User: An isoleucine on a loop sits at the heart of this site on FMN reductase, from the Terrabacteria group. How does my 89-residue minibinder meet it?

Target: MSKLKIIVGTTRPTRNADRVTAWVQAAATSHGAFEVEVLDLRDWPLPFFAEHFGSVGDINDPTYSQPLVKAWNRAVKDADAYLVVTGEYNHSVPGVLKNAIDTVWLSHAFRNKPVAAVGYSAGIGGGIRSLEHLAQIMVETEAVPLRNTVVMPFITDAFDDTGQPTNPATSASLQVLLDDLAWWSTALERARAAGELVPGRMRLRDLTLKAQAAATRAS

Starting binder: MKFKNAEDVLKFMEEYVFDDEADIEFLAFVLERMTPEQLEEFIERLEKILDITDKAEFYSAIKKILQEILGDRFDELTEEFIEKLRRER

This is the structural model for those sequences.
């Protein structure tokens, strides 16, 4: 089974994130492909990101400046896949979510792992802009953001008395998301086990030096 | 009636209710797909909730009215509009 971390990307007290997370957690658990843990940012009062090479100790085994930062990096790294539950603040991801992602530093915790997303909002947008921005952010971490997301408009009226979405297409979209996530997680687990590529910036540097040397020899 | 047509409703909602352009565009998308009878009912019901001052409560009331008038069409139009947003971005 893949280790799935559900990251809840808001800290303000709101019943919407709680209902969405409960629904997502239940569906992911019932899917059968995942060992599920919730990382709720309300339980992780991370400082504003301020780590640098002078604050981490050994860059190959960072201690970071604070135990909470180290604990966060360990908790996030101990995963095969991620599912981010988030609203949309000012057309983008909530600041606390961005800070939590920035705080994953030198552990490379997201690298070569799939990231799925569930967005919500009070109006029609369903968090769609936040999810688009999140995908771009996760590309930079060398994660694999997945195309098939859940977008939940009108979130205050989205659930029935049993905690299920009133729109059956919403439940179908979560099933699609979880199937994709399981497939990508299995594929990337095998790829990581077979050996990860050296980061692209390092490969680019090496290839550039070789090309420059070849050009110099030809002149 | 305070509103004569969909354009009056959209101007009111843009000026006083919606901060998000997507919500205005969605309401326009839905209203233009209503029958004249459905639009008249929507306007009548909208005028009865104008005293709601909390924006989240007002959004919920609008959604409820649209859902009751359109039935299953509401979810279909919502999904169609979200897919339009995905392709345009």
């Amino acid at each position: 089974m893949s280790k799935l971390k559900i990251i809840v990307g808001t800290t303000r007290p709101t019943r919407n994130a709680d209902r969405v997370t409960a629904w997502v957690q239940a569906a992911a658990t019932s899917h059968g492909a995942f060992e599920v843990e919730v990382l709720d940012l309300r339980d992780w009062p991370l400082p504003f990101f301020a780590e640098h090479f002078g604050s981490v100790g050994d860059i190959n085994d960072p201690t970071y400046s604070q135990p909470l930062v180290k604990a966060w990096n360990r908790a996030v790294k101990d995963a095969d896949a991620y599912l981010v539950v988030t609203g949309e603040y000012n057309h983008s991801v909530p600041g606390v979510l961005k800070n939590a992602i920035d705080t994953v530093w030198l552990s490379h915790a997201f690298r070569n792992k799939p990231v799925a997303a569930v967005g919500y909002s009070a109006g029609i947008g369903g968090g769609i802009r936040s999810l688009e921005h999140l995908a771009q952010i996760m590309v930079e971490t060398e994660a694999v953001p997945l195309r098939n997301t859940v977008v939940m408009p009108f979130i205050t009226d989205a659930f029935d008395d049993t905690g299920q979405p009133t729109n059956p297409a919403t439940s179908a979209s979560l099933q699609v998301l979880l199937d994709d996530l399981a497939w990508w997680s299995t594929a990337l687990e095998r790829a990581r086990a077979a050996g990860e590529l050296v980061p692209g910036r390092m490969r680019l540097r090496d290839l550039t030096l070789k090309a420059q040397a070849a050009a110099t020899r030809a002149s | 009636m305070k509103f004569k047509n969909a354009e009056d409703v959209l101007k009111f909602m843009e000026e006083y209710v919606f901060d998000d352009e997507a919500d205005i565009e969605f309401l326009a998308f839905v209203l233009e797909r209503m029958t004249p009878e459905q639009l008249e009912e929507f306007i009548e019901r909208l005028e009865k909730i104008l005293d709601i001052t909390d924006k989240a409560e007002f959004y919920s009331a609008i959604k409820k009215i649209l859902q009751e008038i359109l039935g299953d069409r509401f979810d279909e139009l919502t999904e169609e509009f979200i897919e339009k947003l995905r392709r345009e971005r």

Expert: That is target I124, surrounded by binder D23 and F26 from helix 2 and T78, F81 and I82 from helix 5. All structures and effects here come from comparing computed predictions, not from measurement.

User: Would you expect F58L+S60N to help this binder engage the target?

Expert: Yes, it should help. In helix 4, position 60 gives up its hydrogen bond to target D157, and position 58 makes no lasting contact either way. Binder K63 now forms a salt bridge with D157 and Y59 meets target F154, though R89 loses its bridge to target E132. Neither mutation can be credited alone; both enter the working design, the baseline for each comparison.

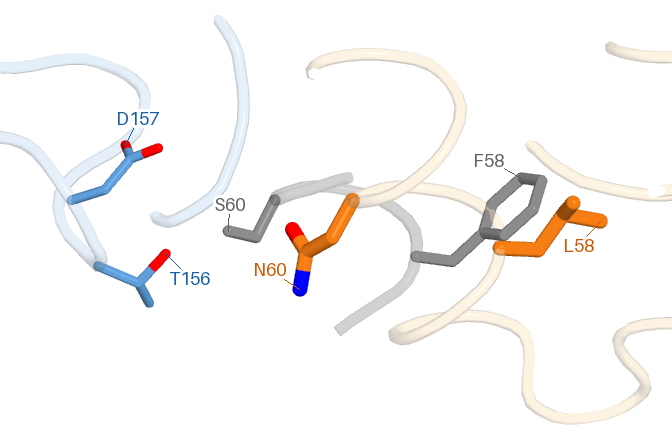
F58L+S60N near target T156 and D157, with old side chains gray, new ones orange and target residues blue. Throughout, dashed lines are the polar contacts of just the one model drawn; some don't hold up in repeat predictions, and the text doesn't count them.

User: After K63I, how well does it bind?

Expert: Probably about as well as before. Isoleucine in helix 4 still rests against target F154 but drops the salt bridge to D157, suggesting that this charge pair adds little. K63 stays.

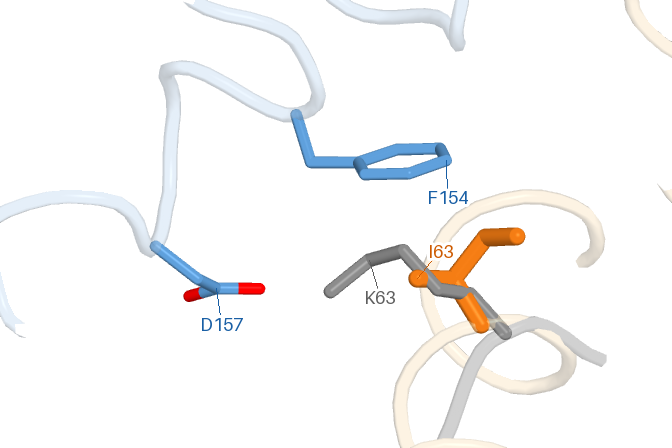
K63I beside target F154 and D157.

User: Rate Y59F: helps, hurts, or neutral?

Expert: Helps, by prediction. Without its hydroxyl, this helix 4 ring keeps target F154 and also meets G123, while binder R89 regains its bridge to target E132. A less polar ring may suit this loop better. Y59F is carried forward.

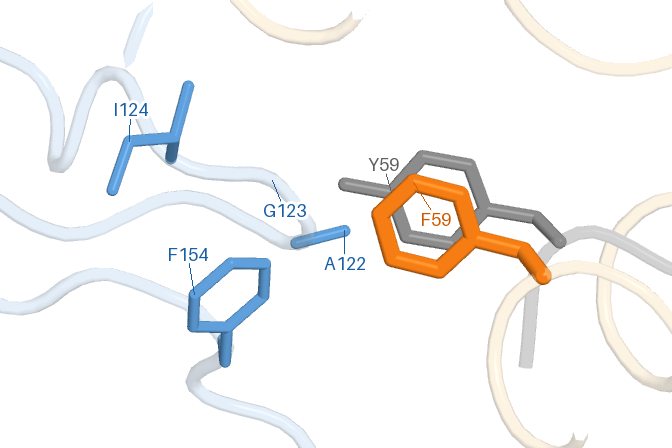
Y59F with target A122, G123, I124 and F154.

User: True or false: R86H strengthens binding.

Expert: False; predicted binding gets weaker. Histidine in helix 5 still touches target I128 but loses the hydrogen bond to T149. Arginine's reach seems worth the cost of sitting near the target's positive R147, so R86 stays.

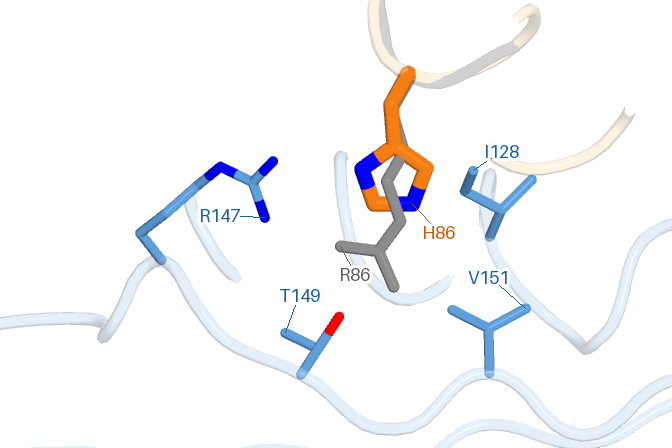
R86H with target I128, R147, T149 and V151.

User: Which direction does binding move with D75S+R86N?

Expert: Downward, as modelled. In helix 5, position 75 lets go of target N167, and position 86 again keeps target I128 but loses T149. That echoes the histidine trial, although either mutation could contribute. Both are dropped.

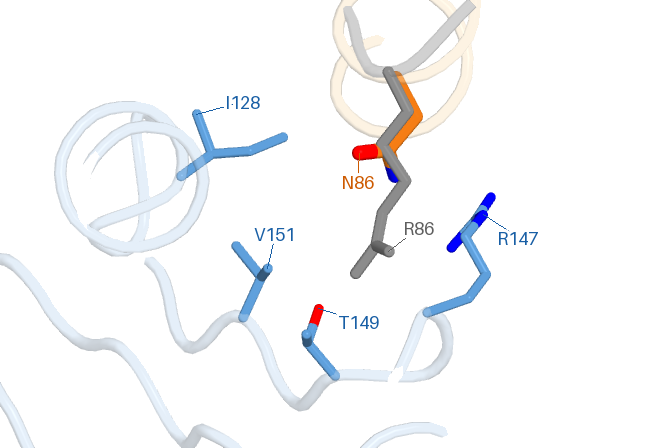
R86N with target I128, R147, T149 and V151.

User: Would you expect A22L to help?

Expert: Yes, it should. Alanine in helix 2 only grazes target I124 and R129, whereas leucine lies against R129, plausibly along the arginine's nonpolar stem. Binder R86 also gains a hydrogen bond to the backbone of target T149. A22L joins the working design.

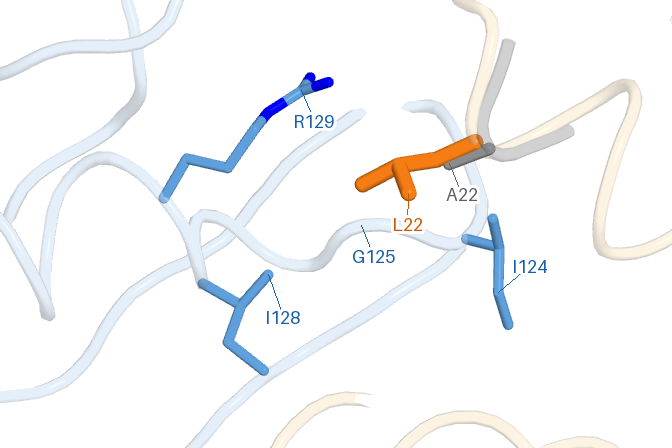
A22L with target I124, G125, I128 and R129.

User: After D20E+F59V, how well does it bind?

Expert: Probably far less well. In the binder's loop, glutamate keeps the salt bridge to target R129 and no longer sits near the negative E88, but valine at 59 loses target F154. The missing ring is the likelier cause, though this trial does not isolate it. Neither is kept.

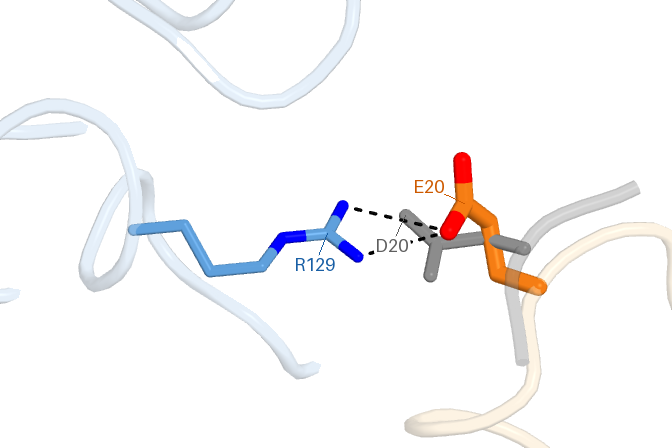
D20E beside target R129.

User: Rate L22S: helps, hurts, or neutral?

Expert: Hurts badly, in the prediction. Serine merely brushes target I124, G125 and R129, apparently too small and polar to replace leucine's packing against R129. L22 remains.

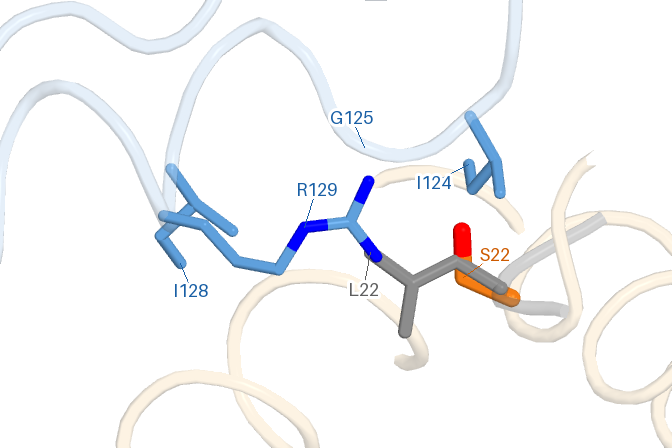
L22S with target I124, G125, I128 and R129.

User: True or false: K63I+Q67R strengthens binding.

Expert: False; computed binding is essentially unchanged. Position 63 again holds target F154 and loses the bridge to D157. Farther along helix 4, arginine only skims those residues, where glutamine has no settled contact. The pair is set aside.

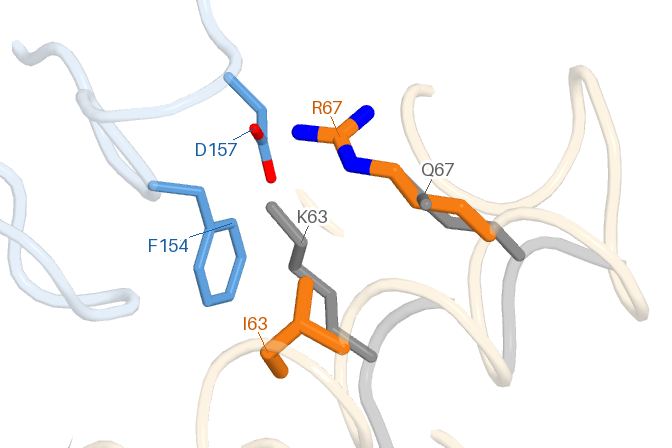
K63I+Q67R with target F154 and D157.

User: Which direction does binding move with I65L?

Expert: Nowhere; the prediction stays flat. Neither isomer at this helix 4 position makes lasting contact with the target, and I65 stays.

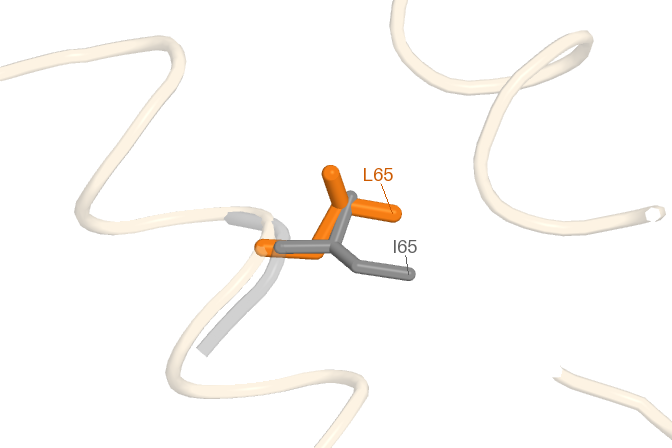
I65L, with no target residue close enough to draw.

User: Would you expect K63I+K64R to help?

Expert: No, predicted engagement seems unaffected. The salt bridge to target D157 passes from binder position 63 to its neighbour R64, while I63 keeps target F154. Elsewhere, binder N60 and D75 pick up target T156 and N167, and binder L85 loses target I128. Neither mutation is adopted.

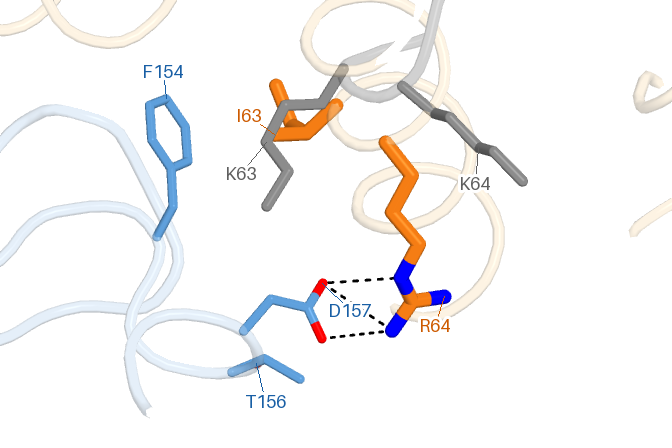
K63I+K64R with target F154, T156 and D157.

User: After K64R alone, how well does it bind?

Expert: Probably about as well as before. Neither lysine nor arginine holds a target contact here, so R64 seems to reach target D157 only when binder K63 is replaced. K64 stays.

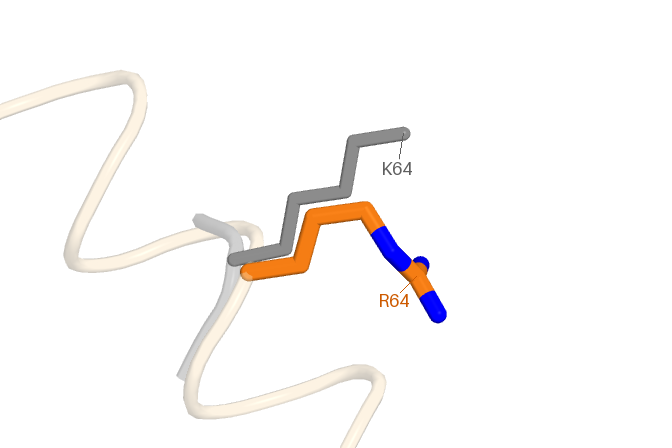
K64R, with no target residue near enough to show.

User: Rate A28G: helps, hurts, or neutral?

Expert: Neutral, as modelled. This helix 2 position has no stable target contact before or after. Glycine can loosen a helix, but no cost shows here. The working design keeps A28.

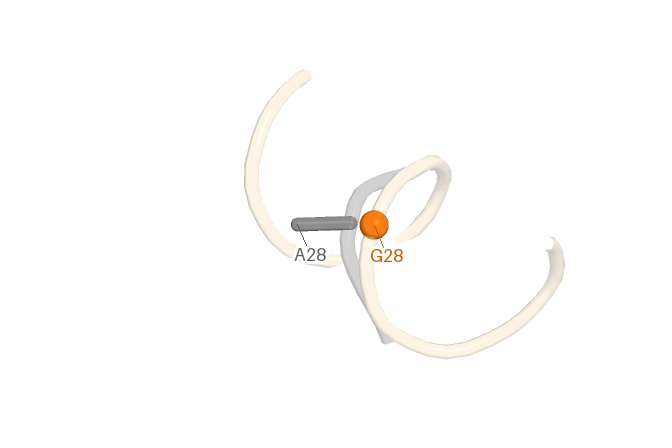
A28G, with no target residue within drawing distance.

User: True or false: D23A strengthens binding.

Expert: False; binding is predicted to get much weaker. Aspartate in helix 2 hydrogen bonds to the backbone of target I124, probably pinning that loop against the binder. Alanine's side chain cannot make that bond and scarcely reaches I124. D23 stays.

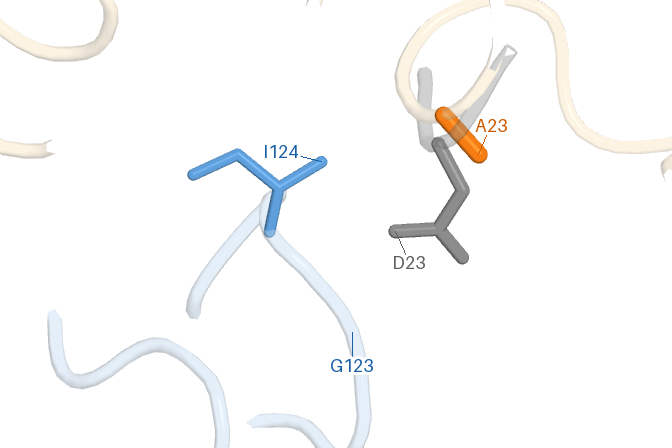
D23A beside target G123 and I124.

User: Which direction does binding move with D20L+E79R?

Expert: Sharply downward, by prediction. Leucine at 20 forfeits the salt bridge to target R129. In helix 5, arginine at 79 loses the hydrogen bond to target N167 and most of the contact with A169. Either loss or both could be responsible, and the pair is discarded.

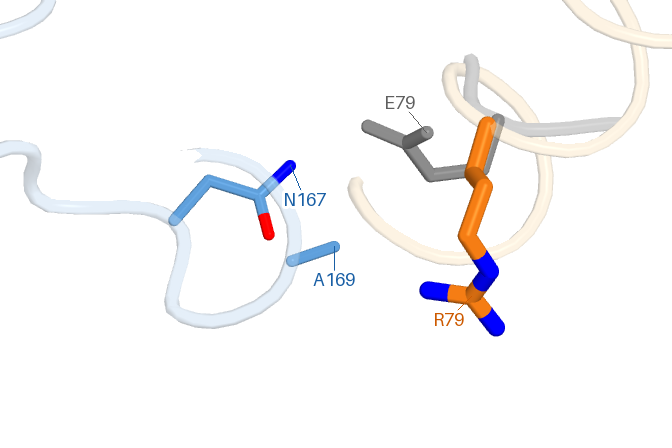
E79R with target N167 and A169.

User: Would you expect L22I to help?

Expert: No, it should hinder engagement. Isoleucine settles on target I124 and G125 instead of R129. It branches closer to the backbone than leucine, so shape and reach appear to matter beyond being nonpolar. L22 is retained.

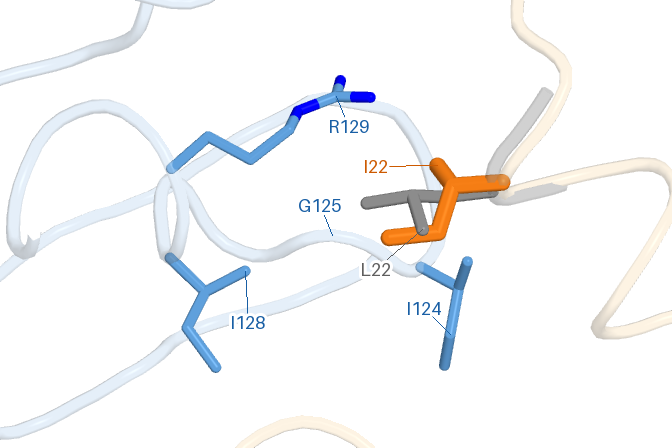
L22I with target I124, G125, I128 and R129.

User: After T53E, how well does it bind?

Expert: Probably about the same. This binder loop position has no regular partner on the target, and the added charge finds none. T53 stays.

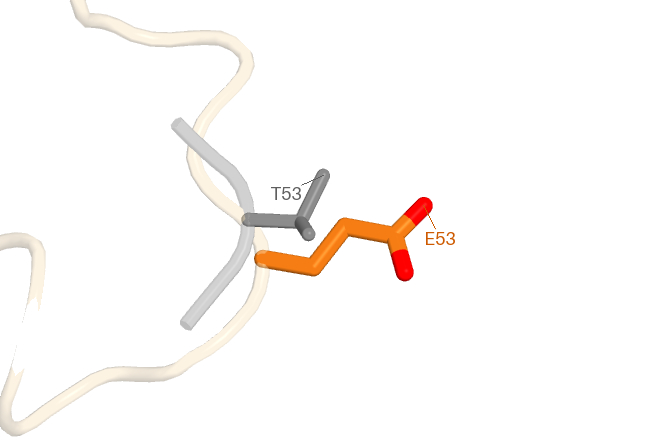
T53E, with no target residue close enough to appear.

User: Rate D23K: helps, hurts, or neutral?

Expert: Hurts greatly, as computed. Lysine loses the bond to the backbone of target I124, and binder F26 comes away from target F154. As with alanine, the likely problem is a side chain that cannot accept a hydrogen bond. D23 remains.

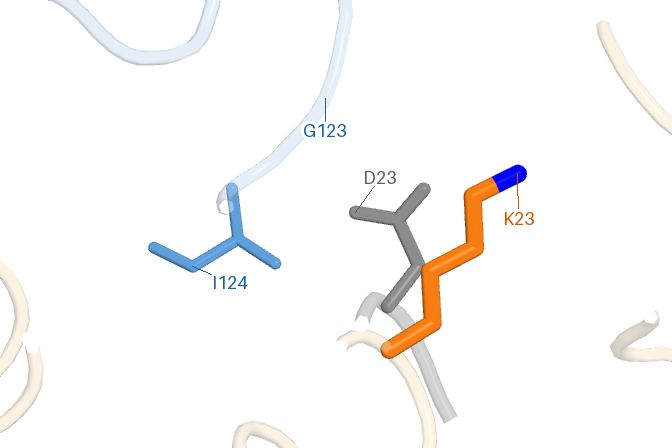
D23K beside target G123 and I124.

User: Which design comes out best overall?

Expert: The one carrying A22L+F58L+Y59F+S60N. It is predicted to bind far better than the starting binder, with a confidently modelled interface.

Its sequence: MKFKNAEDVLKFMEEYVFDDELDIEFLAFVLERMTPEQLEEFIERLEKILDITDKAELFNAIKKILQEILGDRFDELTEEFIEKLRRER

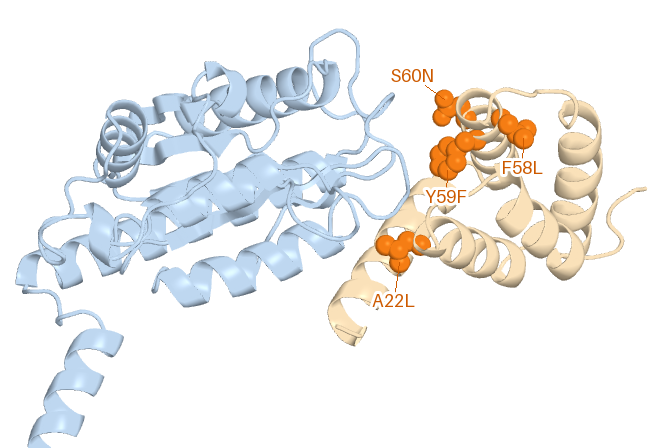
The final complex, with the target pale blue, the binder pale orange and side chains that differ from the start as orange spheres.

User: What does this target want from a binder?

Expert: The predictions favor nonpolar cover for target I124 and F154, with well-placed polar bonds around it. Binder F26, T78, F81 and I82 enclose I124, while F26, F59, K63 and F74 meet F154. Position 59 does better with phenylalanine than tyrosine, and 63 accepts lysine or isoleucine. The others are untested, as are binder L85 against target I128 and binder R89 paired with target E132.

Single mutations support aspartate at binder 23 for the backbone of target I124, leucine at 22 against target R129, and arginine at 86 to reach target T149. Acidic side chains at binder 20 and 79, facing target R129 and N167, look worth keeping, as do binder L58 and N60, but that evidence comes only from paired mutations.

The predictions argue against removing the hydrogen bond acceptor at 23, using a small or early-branching side chain at 22, shortening 86, and probably losing the ring at 59. The swaps tried at binder 28, 53, 64 and 65, which lack firm target contacts, offer no expected gain.